Client: The target is tripartite motif-containing protein 2-like from Crassostrea, possibly a single domain of it. The site is mostly strands and loops, and the binder is an antibody Fv.

Target sequence: MAENNNGDICVSDRNAGAVVVIDRKGRVRFRYDGTSAGMKGLLSLQCIVTDAWGHIIVADVNNACLHILDQNGNFLRYVDNRKLIKPVGLSIDTKGRLWVALSGTGEIKVIEYLK

Starting design: VH: EVQLQQSGAELVKPGASVKLSCTASGFDDPFYDLHWVKQRPEQGLEWIGRIVLRNGYTKYDPKFQGKATITADTSSNTAYLQLSSLTSEDTAVYYCARYFTHDYWGQGTTLTVSS VL: DIVLTQSQKFMSTSVGDRVSVTCKASQNVYITLAWYQQKPGQSPKALIYSADNRASGVPDRFTGSGSGTDFTLTISNVQSEDLAEYFCQQHNGSPYTFGGGTKLEIK

In silico complex, binder last:
């Protein structure tokens, strides 16, 4: 799970294949299941991070990509569609680069996701 | 600070097309969307669709599919709303908006469709 | 489509009064409901986001409440400059529909 800069808590609902976003008062703000992005197949979420702009970045194992949402859950883009096999770790460095840990190979990818 | 500046009023004939513009300034978020909204006195406010400026991703209300086309020019931070096959039903004020913690609205563009 | 119903199209009140504008959603929108003020001749201005959070610069006399399907905008200590139309909008699902509006008259 991840805390966003507005105090929201972003968690994965693995059974429903969705991201649930909860405000600082514990109320569900919204759910994101990828249908608004036109995604095919069920989300299989391993990790979530947020950035300084309040974007929500979600790893999608089934589509081997990341989804970038705004703080209100609006889909903005995919990252490296079908290229990020089994993403199990996400972090953002001080230069705004996204670090993605891929299981099985131990490979780490560095992505400038705001380009 | 943040501003959405819309193009001027339009008077057009039925059957024509028109292209309205909305230029954003003062945003430091590298990825954001802009929304288009139609307002008629008896029909109220109607959401038309949205565009992510940087990559051109769009989402529409199905009832505006075929009527409205939303495009963007990233270099000028400008979104466009094109309306085709104009009828009297298209006479309205059109707003662009950015929905965020602080919602921002343009000043509106009046479109009049008259023979 | 999620339908938002503002049952009162017109309301009349006096300066200093308390008035409540309602918005009912046809299905659960969680807390993803916003309130807008539109004064005559102006574009809409945000008042409330996420059901009960005041937008920056909005006076304390504007409060939002509710969740799920039933939402209320309350204006306490009504001022003459509150003459406007008030709309709700849901951001839960596309298309992001609006309520029909409530026009507030100040006696």
């Amino acid at each position: 799970m991840a805390e966003n800069n507005n105090g929201d808590i972003c968690v994965s609902d693995r059974n429903a294949g969705a991201v649930v976003v909860i405000d600082r008062k514990g109320r569900v703000r919204f759910r994101y299941d990828g249908t608004s992005a036109g995604m095919k197949g069920l989300l299989s979420l391993q990790c979530i991070v947020t950035d300084a702009w309040g974007h929500i970045i979600v790893a999608d194992v089934n589509n081997a990509c990341l989804h970038i949402l705004d703080q209100n859950g609006n889909f903005l883009r995919y990252v490296d569609n079908r290229k990020l096999i089994k993403p199990v770790g996400l972090s953002i460095d001080t230069k705004g680069r996204l670090w993605v840990a891929l299981s099985g190979t131990g490979e780490i990818k560095v992505i400038e996701y705001l380009k | 600070e943040v501003q959405l500046q819309q193009s001027g009023a339009e008077l057009v004939k039925p059957g024509a097309s028109v292209k309205l513009s909305c230029t954003a300034s003062g945003f430091d978020d590298p990825f954001y969307d802009l929304h288009w909204v139609k307002q008629r006195p008896e029909q109220g406010l109607e959401w038309i669709g949205r565009i992510v400026l940087r990559n051109g991703y769009t989402k529409y209300d199905p009832k505006f599919q075929g009527k409205a086309t939303i495009t963007a020019d990233t270099s000028s931070n400008t979104a466009y709303l094109q309306l085709s096959s104009l009828t009297s039903e298209d006479t309205a004020v059109y707003y662009c908006a950015r929905y965020f913690t602080h919602d921002y609205w343009g000043q509106g563009t009046t479109l009049t469709v008259s023979s | 489509d999620i339908v938002l119903t503002q049952s009162q199209k017109f309301m009349s009140t006096s300066v200093g009064d308390r008035v409540s504008v309602t918005c009912k959603a046809s299905q659960n929108v969680y807390i993803t409901l916003a309130w807008y003020q539109q004064k005559p001749g102006q574009s809409p201005k945000a008042l409330i986001y996420s059901a009960d959070n005041r937008a920056s610069g909005v006076p304390d006399r504007f409060t939002g409440s509710g969740s799920g399907t039933d939402f209320t905008l309350t204006i306490s200590n009504v001022q003459s400059e509150d003459l406007a139309e008030y709309f709700c909008q849901q951001h839960n699902g596309s298309p992001y529909t609006f309520g029909g509006g409530t026009k507030l008259e100040i006696k």

Consultant: Every effect on binding here is a prediction from computed structures, not a measurement. Numbering runs sequentially along each chain. Binder residues carry VH or VL, and all others belong to the target.

Client: What happens with leucine in place of VL Ile31, in CDR-L1?

Consultant: It is predicted to strengthen binding and becomes the incumbent, the design that later mutations build on. Isoleucine lies against Asp23, Arg27 and Arg29. Leucine trades Asp23 for Val28 and adds a backbone-to-backbone hydrogen bond with Arg29, although VL Thr32 loses its packing there. Moving the side-chain branch outward may let the backbones meet.

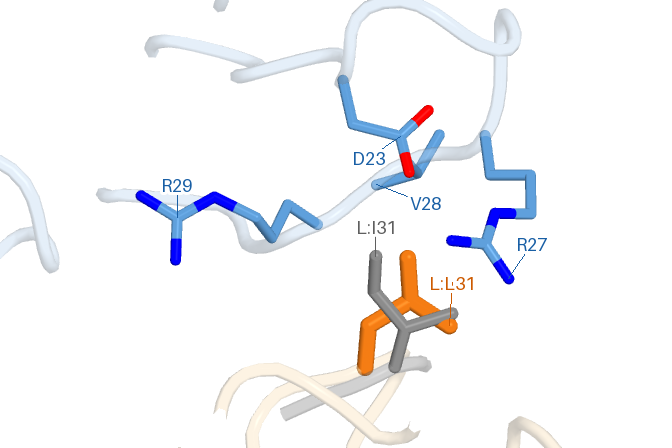
Leucine (orange) in place of VL Ile31 (gray), with target Asp23, Arg27, Val28 and Arg29 in blue. The close-ups each come from a single predicted structure, whose polar contacts are dashed; the text counts only contacts that most of the models share.

Client: And leucine in place of VH Phe31, in CDR-H1?

Consultant: That comes out ahead in the prediction and is carried forward. Leucine keeps the ring's contacts with His55, Arg77 and Leu114, gives up Tyr113, and reaches Ile68 and Leu76. A compact aliphatic group probably fits this hydrophobic patch better.

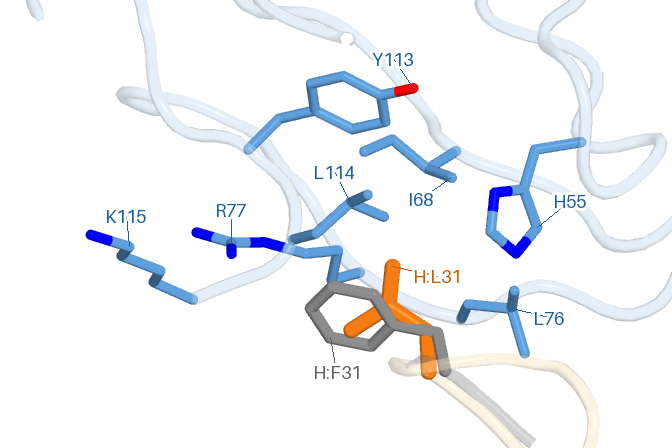
Leucine in place of VH Phe31, among target His55, Ile68, Leu76, Arg77 and Leu114.

Client: What about lysine in place of the neighboring VH Pro30?

Consultant: It is expected to reduce affinity sharply, so proline stays. Proline rests against Trp53 and Leu114, whereas lysine touches only Trp53, and VH Asp29 loses its hydrogen bond to His55. Proline's rigid ring may help shape this loop.

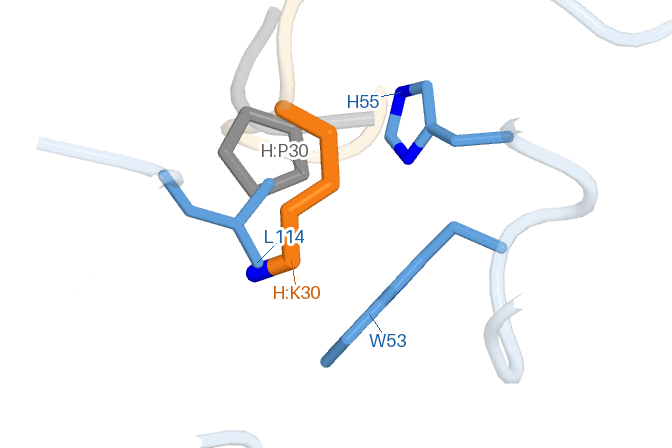
Lysine in place of VH Pro30, near target Trp53, His55 and Leu114.

Client: How does phenylalanine in place of VH Arg54, in CDR-H2, fare?

Consultant: It is about level by the score, and the incumbent stands. Arginine hydrogen-bonds to the Leu114 backbone and touches Lys115. Phenylalanine instead lies against Arg77, Leu114 and Lys115, perhaps offsetting the lost bond. Elsewhere, the VH Leu31 backbone gains a hydrogen bond to His55, and VL Tyr96 settles against Asn74.

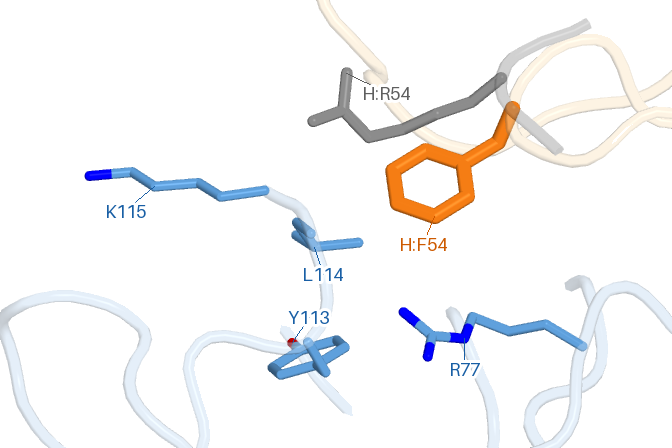
Phenylalanine in place of VH Arg54, with target Arg77, Leu114 and Lys115.

Client: And glutamate in place of VH Asp29, in CDR-H1?

Consultant: Predicted binding hardly changes, so aspartate remains. The longer acid keeps Trp53 but loses the packing and hydrogen bond with His55. The VH Leu31 backbone bonds to His55 instead, which may compensate.

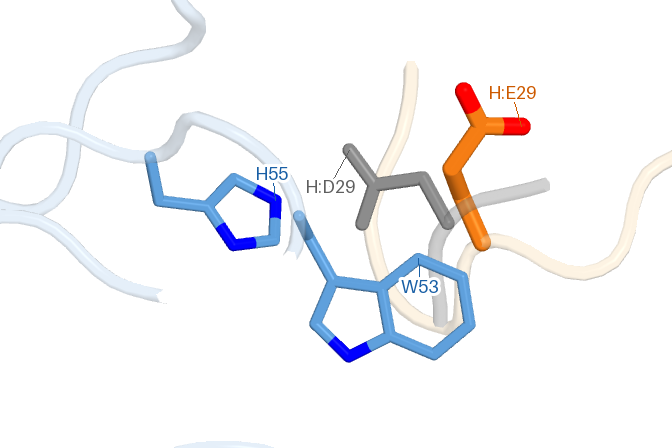
Glutamate in place of VH Asp29, beside target Trp53 and His55.

Client: What does asparagine in place of VL Tyr30 do in CDR-L1?

Consultant: It falls far behind in the prediction and is dropped. Tyrosine spans Val28, Phe30 and Arg31, while asparagine reaches only Phe30. VH Tyr57 also loses its hydrogen bond to the Ser36 backbone. A small amide apparently cannot replace the broad aromatic surface.

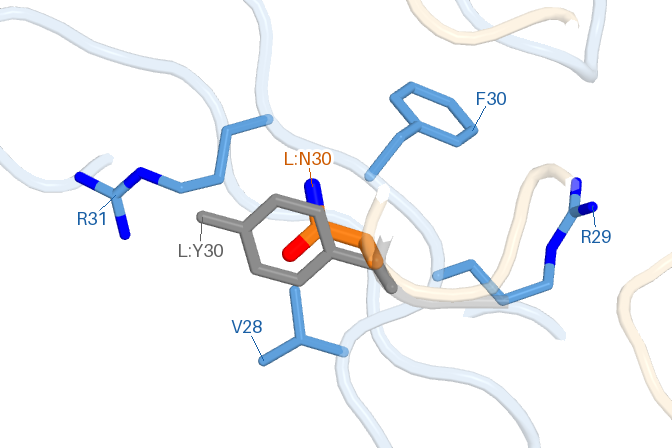
Asparagine in place of VL Tyr30, with target Val28, Phe30 and Arg31.

Client: Back in CDR-H2, what about histidine in place of VH Arg54?

Consultant: Expected affinity is about the same, and arginine is retained. Histidine gives up Leu114 and Lys115 and finds no lasting partner, while the VH Leu31 backbone bond to His55 reappears. Together with the phenylalanine trial, this suggests that arginine's contacts are dispensable.

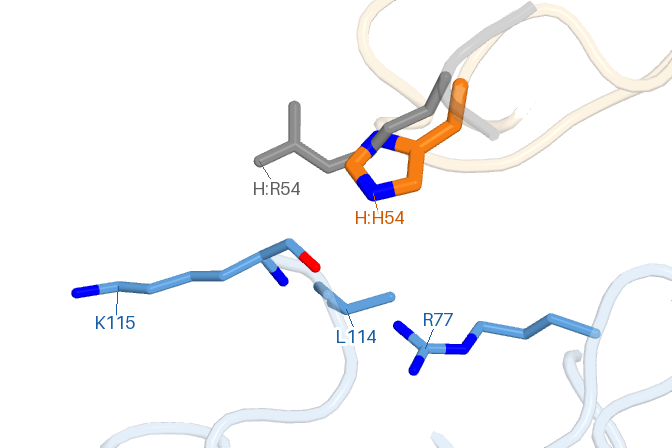
Histidine in place of VH Arg54, with target Arg77, Leu114 and Lys115.

Client: And asparagine in place of VH Asp28, in CDR-H1?

Consultant: The prediction is essentially a tie, leaving the incumbent unchanged. Aspartate only grazes Trp53, and asparagine hydrogen-bonds to it through its own backbone. Aspartate makes that same bond in the starting design, so the charge seems to matter little.

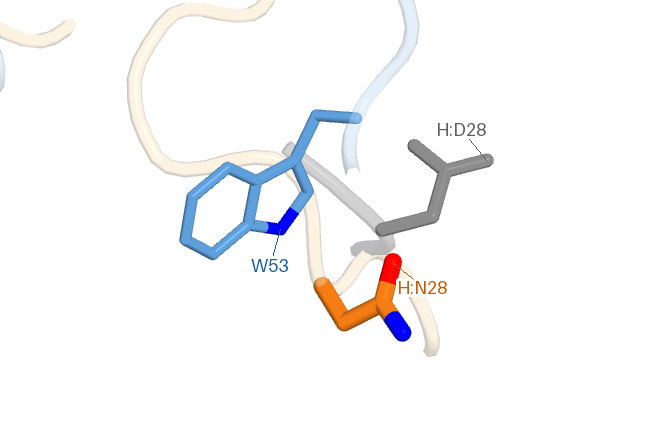
Asparagine in place of VH Asp28, next to target Trp53.

Client: What follows from leucine in place of VH Asp33, in the same loop?

Consultant: It is predicted to weaken binding and is set aside. Leucine removes a negative charge close to Asp70 and contacts Asn74 and Leu76, but its neighbors rearrange. VH Arg50 trades its hydrogen bond with the Phe75 backbone for Asn74, VH Leu31 loses Ile68, and VH Lys59 bonds to the Ser36 backbone. Aspartate may be positioning VH Arg50, a role that could outweigh the repulsion.

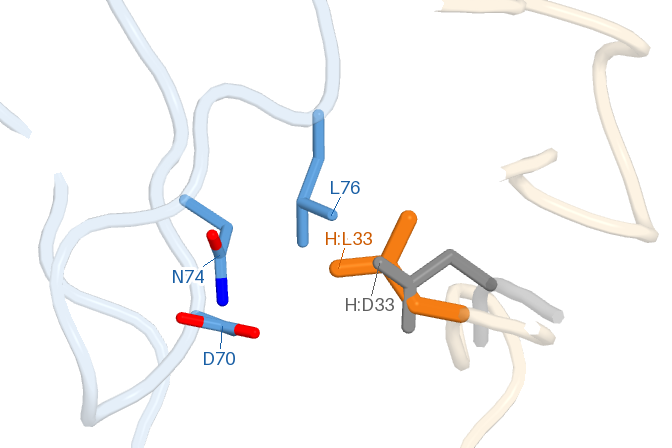
Leucine in place of VH Asp33, near target Asp70, Asn74 and Leu76.

Client: How about methionine in place of VH Val52, in CDR-H2?

Consultant: That is inferior by the score, so valine stays. Methionine keeps the Leu76 contact and extends to Arg77, but VH Leu31 loses Arg77. VH Asn55 and VH Tyr57 also lose their hydrogen bonds to the backbones of Leu76 and Ser36, respectively. The longer chain probably crowds its neighbors.

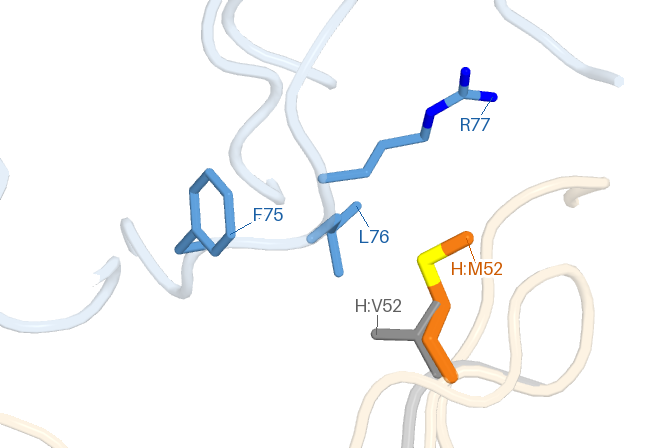
Methionine in place of VH Val52, with target Phe75, Leu76 and Arg77.

Client: And phenylalanine in place of VH Asp29?

Consultant: It is expected to reduce affinity greatly and is discarded. Aspartate sits against Trp53 and hydrogen-bonds to His55, but the variant has no reliable placement, so its contacts are unknown. Since glutamate is tolerated, the ring's bulk or the loss of the acid may be responsible.

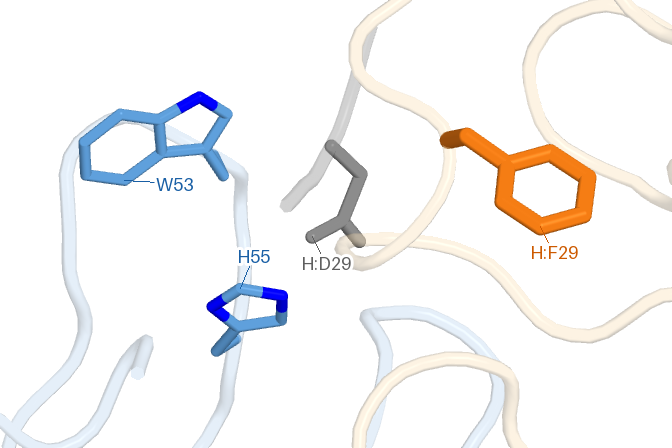
Phenylalanine in place of VH Asp29, overlaid on the earlier pose beside target Trp53 and His55.

Client: What about glutamate in place of VH His102, in CDR-H3?

Consultant: This mutation is expected to enhance affinity and joins the incumbent. Neither residue touches the target consistently. The VH Leu31 backbone bond to His55 and the packing of VL Tyr96 against Asn74 are gained, but both also appear without benefit with phenylalanine in place of VH Arg54. The contacts therefore leave this gain unexplained.

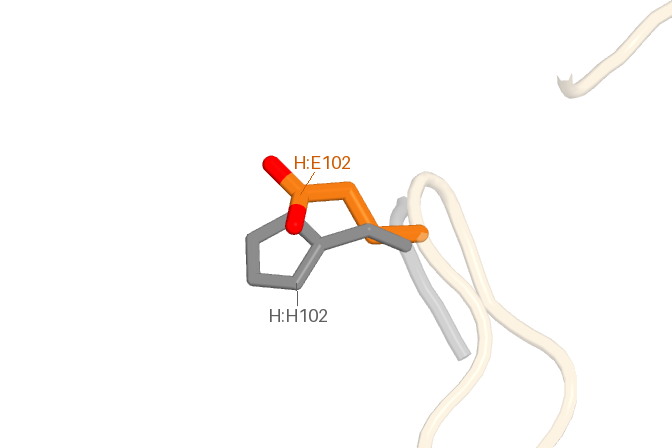
Glutamate in place of VH His102, with no target residue near enough to show.

Client: How does leucine in place of VL Ser50, in CDR-L2, compare?

Consultant: It is far inferior by the score, and serine is kept. Serine hydrogen-bonds to Arg29, whereas the variant cannot be placed with confidence. Leucine lacks the hydroxyl and needs more room, and either could matter.

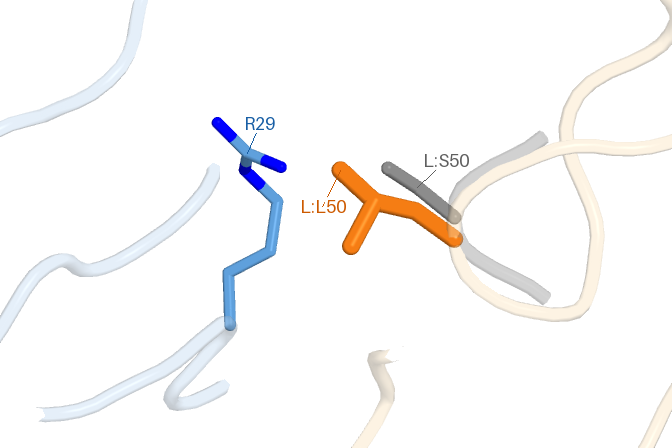
Leucine in place of VL Ser50, superimposed on the earlier pose near target Arg29.

Client: And tryptophan in place of VL Thr32, in CDR-L1?

Consultant: It is predicted to weaken binding severely and is not adopted. Threonine just brushes Arg29 and Phe30, and how the variant would sit is uncertain. The space there may be too small for an indole ring.

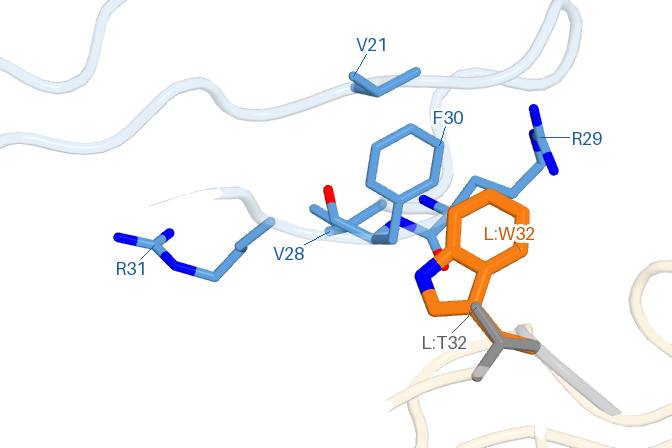
Tryptophan in place of VL Thr32, laid onto the earlier pose by target Val28, Arg29 and Phe30.

Client: What happens with tyrosine in place of VH Pro30?

Consultant: It comes out far behind in the prediction, so proline remains. Tyrosine preserves both the Trp53 and Leu114 contacts, yet VH Asp29 loses its bond to His55. Touching the same partners is apparently not enough.

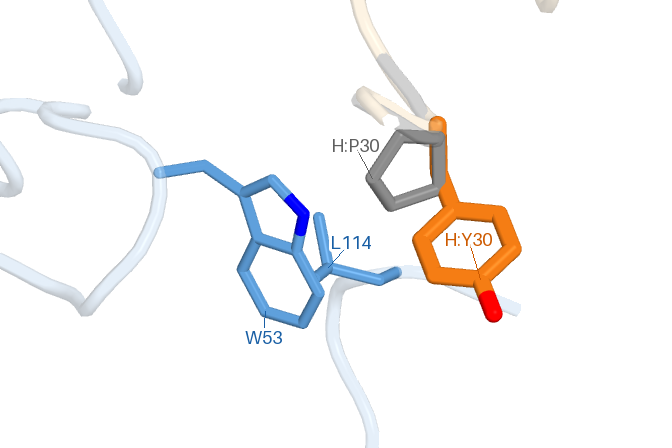
Tyrosine in place of VH Pro30, with target Trp53 and Leu114.

Client: And serine in place of VH Leu31?

Consultant: A large drop in affinity is expected, and leucine stays. Leucine nestles against Leu76, Arg77 and Leu114 while its backbone bonds to His55. The serine variant has no dependable pose, but a small polar group would probably leave that patch unfilled.

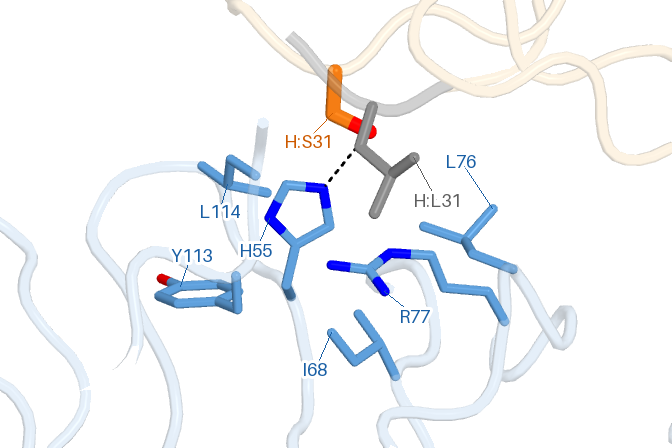
Serine in place of VH Leu31, overlaid on the earlier pose among target His55, Leu76, Arg77 and Leu114.

Client: What about tryptophan in place of VH Pro30?

Consultant: It is predicted to weaken binding greatly, and the incumbent holds. Tryptophan keeps Trp53 but loses Leu114, and the VH Asp29 bond to His55 disappears, as with lysine and tyrosine. Glutamate in place of VH Asp29 loses that bond without penalty, so the shared problem is more likely an altered loop shape.

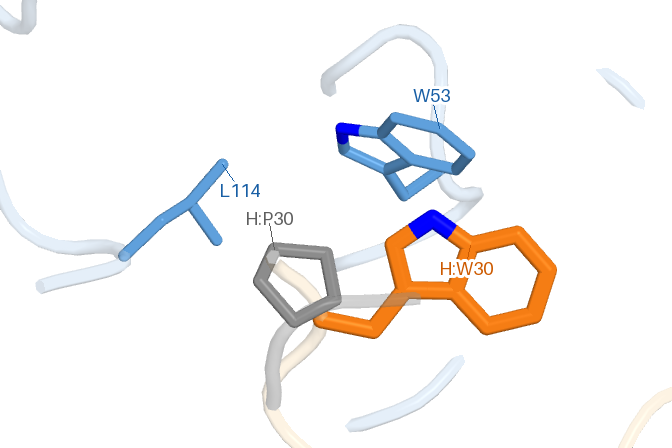
Tryptophan in place of VH Pro30, near target Trp53 and Leu114.

Client: Which design is best overall?

Consultant: The one with leucine in place of VL Ile31, leucine in place of VH Phe31 and glutamate in place of VH His102. It is far superior to the start by the score, and its interface is predicted with confidence.

Final design: VH: EVQLQQSGAELVKPGASVKLSCTASGFDDPLYDLHWVKQRPEQGLEWIGRIVLRNGYTKYDPKFQGKATITADTSSNTAYLQLSSLTSEDTAVYYCARYFTEDYWGQGTTLTVSS VL: DIVLTQSQKFMSTSVGDRVSVTCKASQNVYLTLAWYQQKPGQSPKALIYSADNRASGVPDRFTGSGSGTDFTLTISNVQSEDLAEYFCQQHNGSPYTFGGGTKLEIK

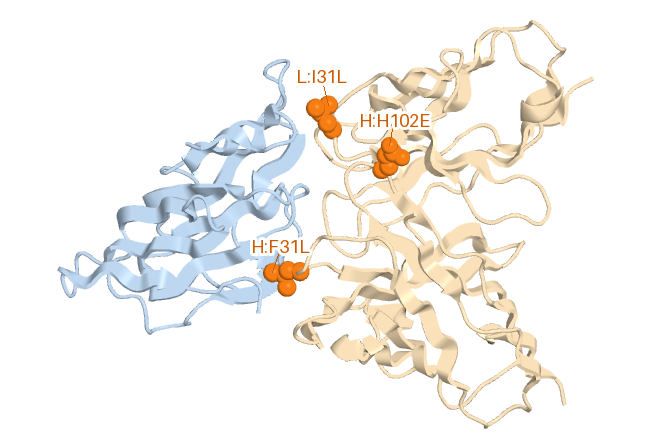
The whole final complex, with the target pale blue, the binder pale orange and the changed side chains as orange spheres.

Client: So what does this target want from a binder?

Consultant: Around Trp53, His55, Leu76 and Leu114, the predictions favor an acid at VH 29, proline at VH 30 and a medium-sized aliphatic leucine at VH 31. Nearby they prefer VH Asp33 and compact VH Val52, with VH Arg50, VH Asn55 and VH Tyr57 hydrogen-bonding to the target's backbone.

From Arg27 to Arg31, they favor aromatic VL Tyr30, VL Leu31 with its backbone bond, and small polar VL Thr32 and VL Ser50. Glutamate is preferred at VH 102, for unclear reasons. The salt bridges from VL Asp52 to Lys25 and Arg27 persist, though no trial tests them.

VH 28 and VH 54 tolerate the mutations tried. The predictions argue against replacing the proline, putting small polar groups at VH 31 or VL 30, and adding hydrophobic bulk at VH 29, VH 33, VH 52, VL 32 or VL 50.